Q: Which residue stands out at the site this nanobody is meant to bind?

A: A tryptophan, its large aromatic ring set on a helix of the target, UPF0147 protein MsAm2_02490 from Methanosarcinaceae archaeon Am2. Every structure and binding outcome here is a computed estimate, with nothing measured.

Q: Here is the target: MATDEYNETIAQCVMELDMIANDTSVPRNIRRSVTEIISILQNDNQELFLRATSGLSILSDVSSDPNLPMHTGTLIWSILGKLETIPPEV

And the starting nanobody, numbered sequentially along its chain: QVQLVESGGGLVQAGGSLRLSCAASGRTFSDYGYAWFRQAPGKEREFVAAVSRAGIGLYADSVKGRFTISRDNAKNTVFLQMNSLKPEDTAVYYCAAVSQNPDPYDPENADYWGQGTQVTVSS

The predicted pose of the binder on its target:
């Protein structure tokens, strides 16, 4: 079903975010923000669209951080592409 | 197919501002991310900024804090607001349609290109 596909999309995003959160070359404030995004995306008490849009809001702040490493920017672009596919509710 | 036409380039003094536009034709504008690249004489095309389908921007280190990328899905247009311009920003600026995967930094990953618009920053 479509919901299963979007849950897999969230899981893929969490895997990529976890790579950032565990990368000690990434500034501590960015790793903290990414950890917050993971918590938001894994909150089963929230609908998928709300989780995705809340995560995107924090990712927008991360993507504009002047200390964002380029290799981290590549992962963020991939995560954006995935989260942006999750549709709004009816 | 997407056709891209840049405009807004010109001559500006250092410290000045310009706003570039990239008009996209076609019904698939919302399916793409968009990027600006630039190429100075004798140099390779380099990444400037990208905007995701949801309007979230990524920037090259050399332009962070000075340039802002945005998109207007109703007008099928991408913008690059360039502030605090420096002579080293002198280049032909190209708009490109890019996929969300692979990464936007590599010009070989762009699906469509505009013809470019010249930006010249004098000292």

How do they meet?

A: The binder's CDR2 and CDR3 loops surround that tryptophan, the target's Trp77. CDR2 also reaches the target's Ser63, Leu80 and Glu84, and CDR3 its Met70 and Thr74. Each mutant changes the binder and is compared with the working design, the best so far.

Q: In which direction does Leu58→Phe push binding?

A: Sharply downward, by prediction, with no reliable pose. This CDR2 leucine rests against the target's Ser63, Gly73 and Trp77, a space probably too tight for a rigid ring.

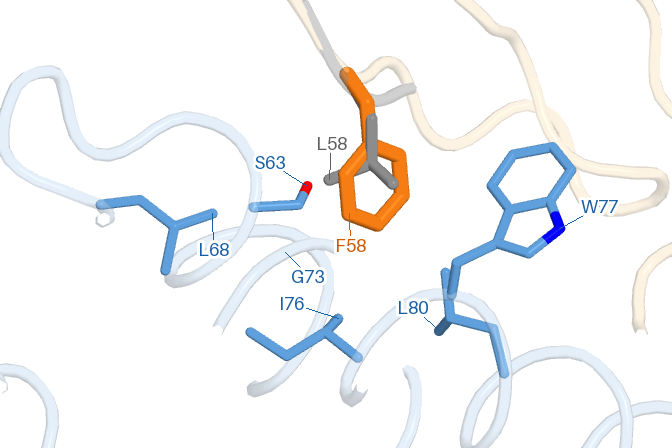
Leu58→Phe near Ser63, Gly73 and Trp77, with the old side chain gray, the new one orange and target residues blue. Dashes in these pictures mark polar contacts in a single prediction; the text counts only contacts that most of the models share.

Q: Could Gln100→Glu cost the binder some of its grip?

A: Yes, the modelled grip loosens. This CDR3 position keeps its backbone hydrogen bond to the target's Trp77 but stops packing against it. The new negative charge also lies near the target's Glu84, which probably repels it.

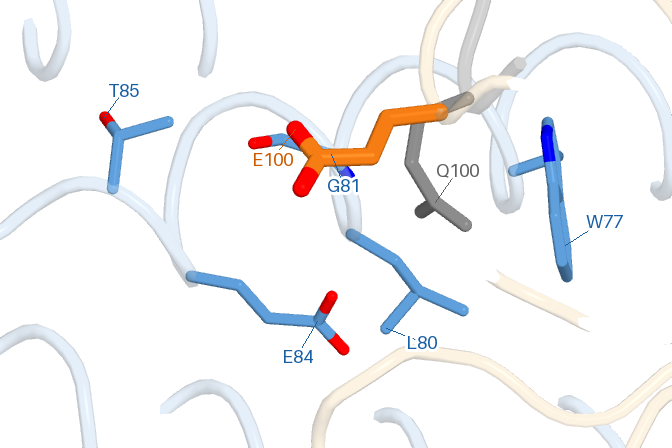
Gln100→Glu near the target's Trp77, Gly81 and Glu84.

Q: Does Gln100→Met damage the interface?

A: No, it is predicted to benefit binding, and joins the working design. Methionine keeps glutamine's packing on the target's Trp77 and Gly81 and adds Leu80. A flexible, nonpolar side chain seems to suit this greasy patch.

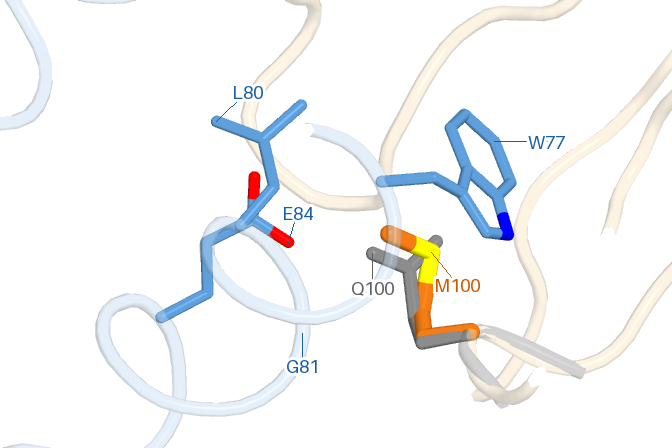
Gln100→Met near the target's Trp77, Leu80 and Gly81.

Q: Does Pro104→Asn raise, lower or preserve binding?

A: It greatly lowers predicted binding. Proline lies against the target's Trp77, while asparagine finds no lasting contact. The binder's Tyr105 and Pro107 now meet Trp77, but its Ser99 loses a hydrogen bond there, and contacts with the target's Thr74 and Met70 go. Proline's rigid ring probably holds CDR3 in shape.

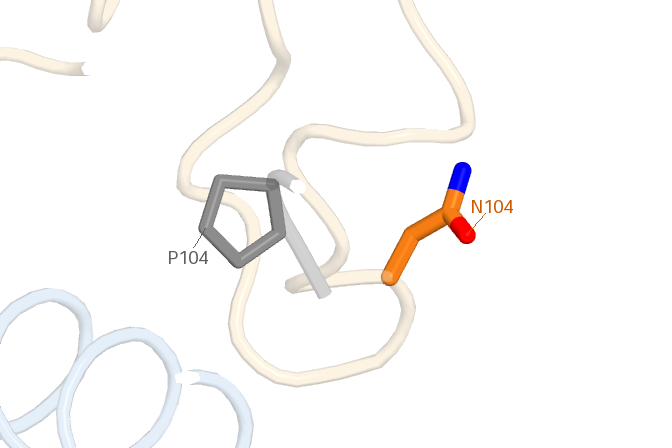
Pro104→Asn, with the old binder laid onto the new pose.

Q: Which way does Arg53→His move binding?

A: Downward, in the model. This CDR2 arginine forms a salt bridge with the target's Glu84, packs against it and hydrogen-bonds to the Gly81 backbone. Histidine keeps only the backbone bond to Glu84, apparently gaining nothing in return.

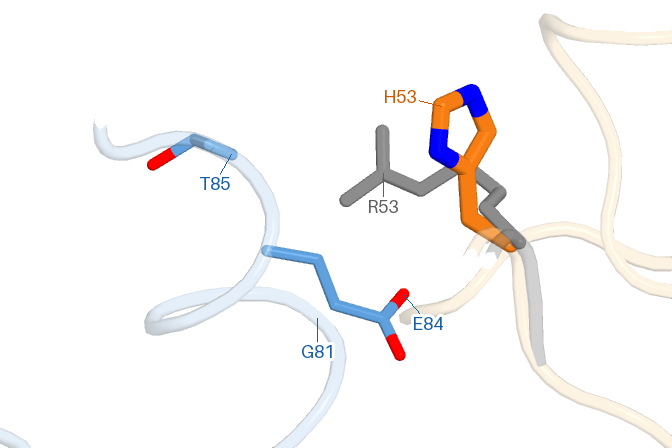
Arg53→His near the target's Gly81 and Glu84.

Q: Could Ile56→Asn loosen the grip?

A: Yes, the predicted grip loosens greatly, and no dependable pose emerges. This CDR2 isoleucine nestles among the target's Leu56, Ser60 and Leu80. A polar amide is probably a poor fit between two leucines.

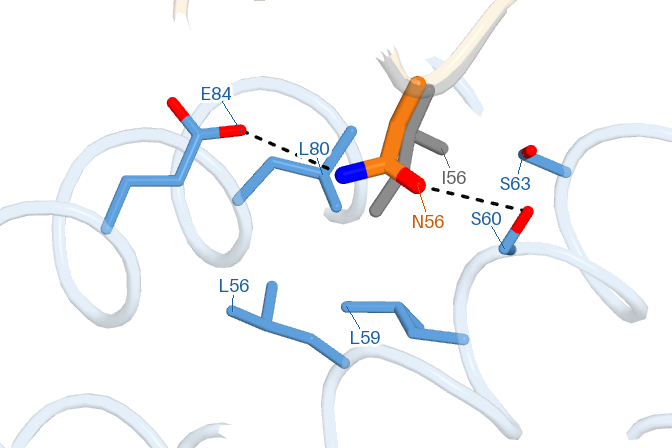
Ile56→Asn near the target's Leu56, Ser60 and Leu80.

Q: Do Arg53→Leu, Ala54→Leu, Val98→Ile and Ala110→Pro together harm the interface?

A: No, predicted binding improves, and all four are carried forward. Both leucines keep their backbone bonds to the target's Glu84, and Leu54 packs against it as alanine does. In CDR3, Ile98 takes over valine's contact with the target's Trp77, while position 110 stays off the interface. The binder's Asp103 gains a hydrogen bond to the target's Thr74, and its Ser52 slips off Trp77. No single change can be credited, but Arg53's salt bridge is dispensable in this combination.

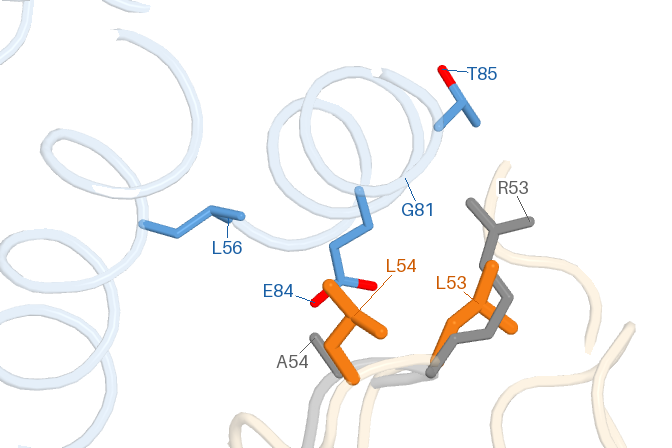
Arg53→Leu and Ala54→Leu near the target's Leu56, Gly81 and Glu84.

Q: Is binding raised, lowered or preserved by Glu108→Gly?

A: Lowered steeply, the prediction says, with no trustworthy pose. This CDR3 glutamate has no stable contact with the target, so contacts don't explain the loss. Glycine may make the loop too floppy.

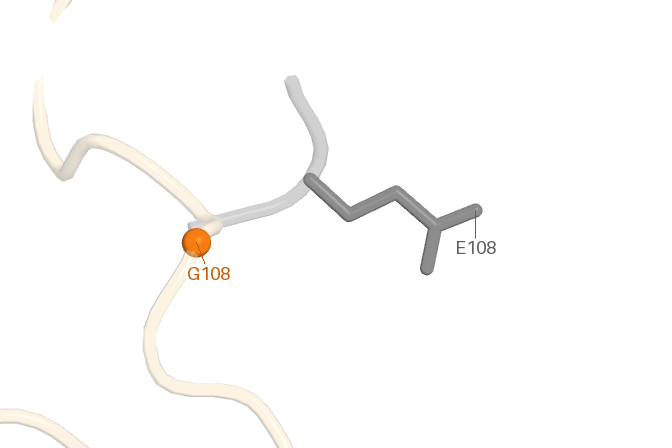
Glu108→Gly, laid onto the working design's pose.

Q: Where do Ser52→Met, Gly57→Asp, Ile98→Asp and Ser99→Asn together push binding?

A: Far downward, as computed, leaving the pose uncertain. In the working design, Ser52 hydrogen-bonds to the target's Glu84 and Gly57's backbone to Ser63, while Ile98 and Ser99 hold Trp77. Added bulk or buried charge could be responsible, but the effects can't be separated.

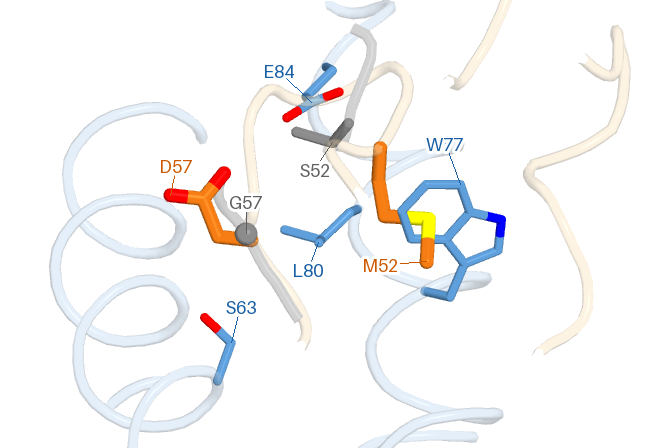
Ser52→Met and Gly57→Asp, laid onto the working design's pose, near the target's Ser63, Trp77 and Glu84.

Q: Could Asp103→Val cost some grip?

A: Yes, a great deal in the model, which settles on no convincing pose. This CDR3 aspartate both packs against the target's Thr74 and hydrogen-bonds to it. Valine's side chain cannot make such a bond, which may explain the loss.

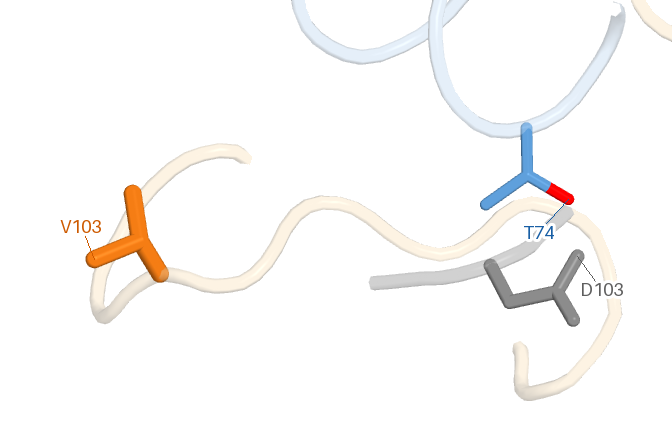
Asp103→Val, laid onto the working design's pose, near the target's Thr74.

Q: Can you tell me whether Met100→Glu damages the interface?

A: Yes, predicted binding suffers badly. Glutamate keeps a backbone bond to the target's Trp77 and contact with Gly81, but gives up methionine's packing on Trp77 and Leu80. The binder's Ile98 and Ser99 also let go of Trp77, though Pro102 gains a backbone bond to it. Again, negative charge seems unwelcome here.

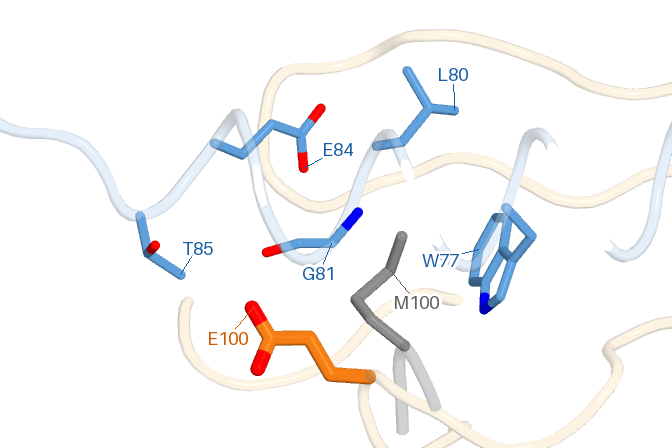
Met100→Glu near the target's Trp77, Leu80 and Glu84.

Q: Does Ile56→Leu raise, lower or preserve binding?

A: It lowers modelled binding sharply. The new leucine still touches the target's Ser60 and Leu80 but misses the target's own Leu56. A new backbone bond from the binder's Pro102 to Trp77 doesn't compensate. With asparagine also faring poorly, isoleucine's shape seems to matter alongside its greasiness.

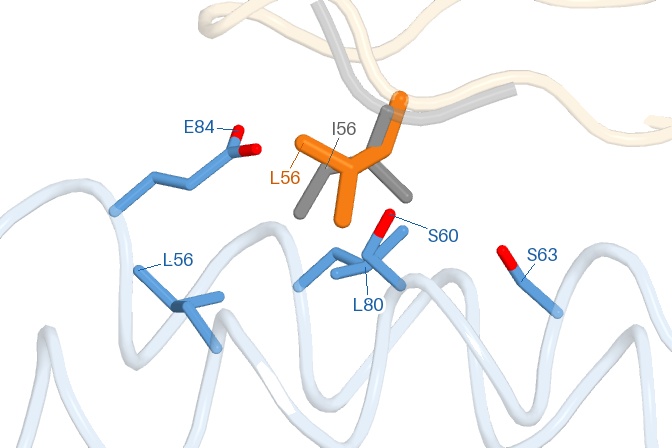
Ile56→Leu near the target's Leu56, Ser60 and Leu80.

Q: In which direction does Ser52→Gly push binding?

A: Steeply downward, by prediction, and no clear pose remains. This CDR2 serine touches the target's Leu80 and hydrogen-bonds to Glu84. Glycine removes the side chain, probably sacrificing both.

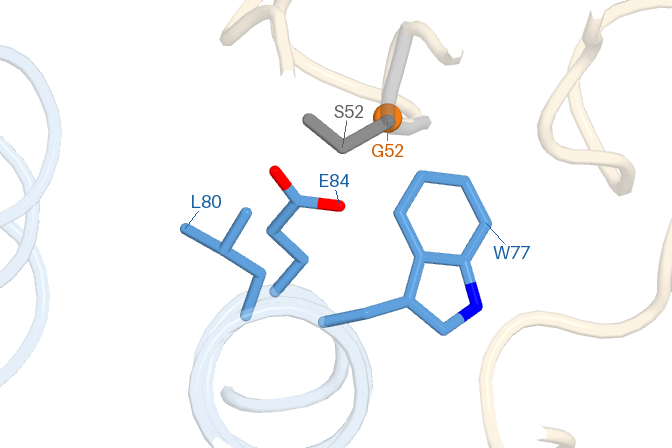
Ser52→Gly near the target's Trp77, Leu80 and Glu84.

Q: Could Ile98→Met weaken the grip?

A: No, the computed grip stays about the same, and the working design keeps isoleucine. Both side chains lie against the target's Trp77, suggesting some freedom of shape among nonpolar residues here.

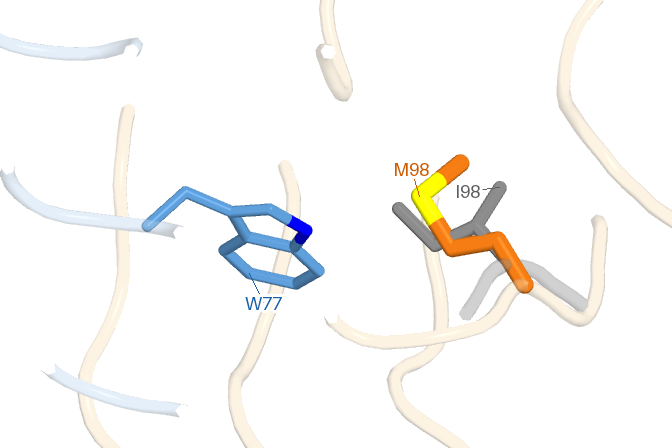
Ile98→Met beside the target's Trp77.

Q: Does Pro102→Val hurt the interface?

A: No, binding is expected to benefit, and valine enters the working design. Both residues only graze the target's Trp77, and the binder's Met100 loses a backbone bond to it. The contacts don't account for the gain, though CDR3 may settle more comfortably without this proline.

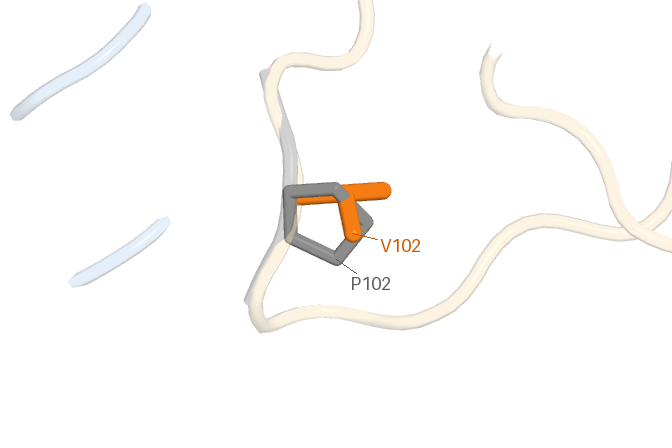
Close-up of Pro102→Val.

Q: Do Ala50→Glu, Ser52→Leu, Val102→Ile and Tyr105→Ala together raise, lower or preserve binding?

A: They greatly lower predicted binding, leaving no credible pose. The changes put a charge where Ala50 meets the target's Trp77, remove Ser52's hydroxyl, and strip away the Tyr105 ring that covers the target's Met70 and Gly73. Position 102 is peripheral, but the blame can't be apportioned.

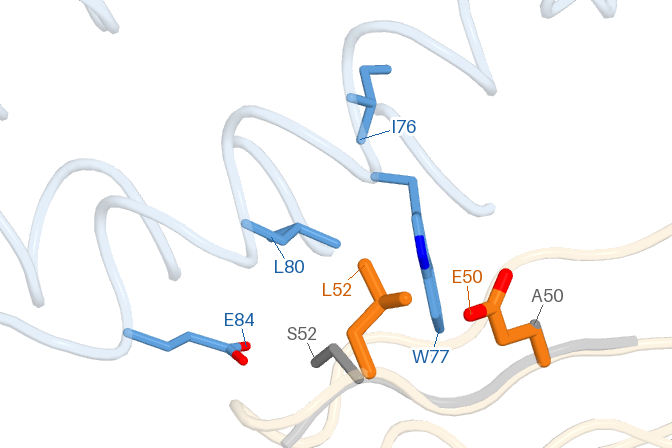
Ser52→Leu and Ala50→Glu, laid onto the working design's pose, near the target's Trp77, Leu80 and Glu84.

Q: Which way does Gly33→Arg move binding?

A: Far downward, in the model. This CDR1 glycine just brushes the target's Trp77, whereas arginine packs against it and hydrogen-bonds to its backbone. However, the binder's Ile98 and Ser99 lose Trp77, and its Ser52 loses the target's Leu80. The long side chain probably crowds out its neighbors.

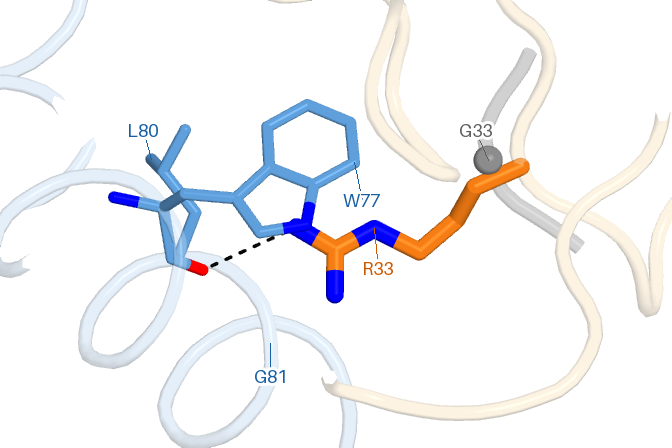
Gly33→Arg near the target's Trp77, Leu80 and Gly81.

Q: Which design comes out best overall?

A: The one carrying Arg53→Leu, Ala54→Leu, Val98→Ile, Gln100→Met, Pro102→Val and Ala110→Pro. It has a confidently modelled interface and is predicted to bind far better than the starting nanobody.

Its sequence is: QVQLVESGGGLVQAGGSLRLSCAASGRTFSDYGYAWFRQAPGKEREFVAAVSLLGIGLYADSVKGRFTISRDNAKNTVFLQMNSLKPEDTAVYYCAAISMNVDPYDPENPDYWGQGTQVTVSS

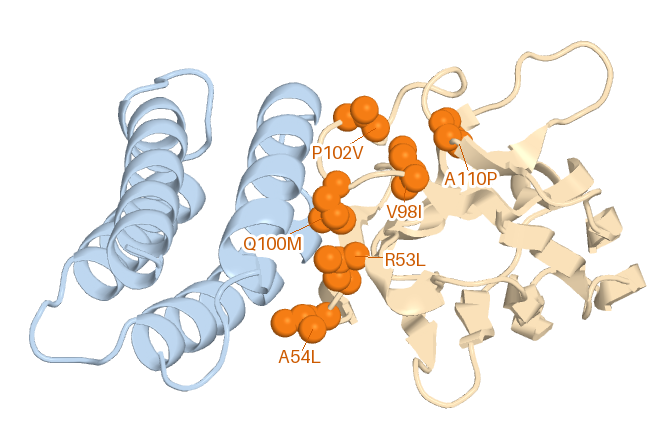
The final complex, with the target pale blue, the binder pale orange and the changed side chains as orange spheres.

Q: What does this target want from a binder?

A: The predictions favor a snug, nonpolar enclosure for its Trp77, built from the binder's Ala50, Leu58, Met100, Pro104 and isoleucine or methionine at 98. The binder's Ile56 fits the target's Leu56 and Leu80 patch, and its Tyr105 covers the target's Met70.

Polar anchors ring that core. The binder's Ser52 and backbone at 53 and 54 hold the target's Glu84, and its Asp103 holds Thr74. Its Gly57 and Ser99 backbones bond to the target's Ser63 and Trp77.

On the binder, the predictions favor valine over proline at 102. They argue against negative charge at 100, extra bulk at 33 or 58, glycine at 52 or 108, and replacing Ile56, Asp103 or Pro104.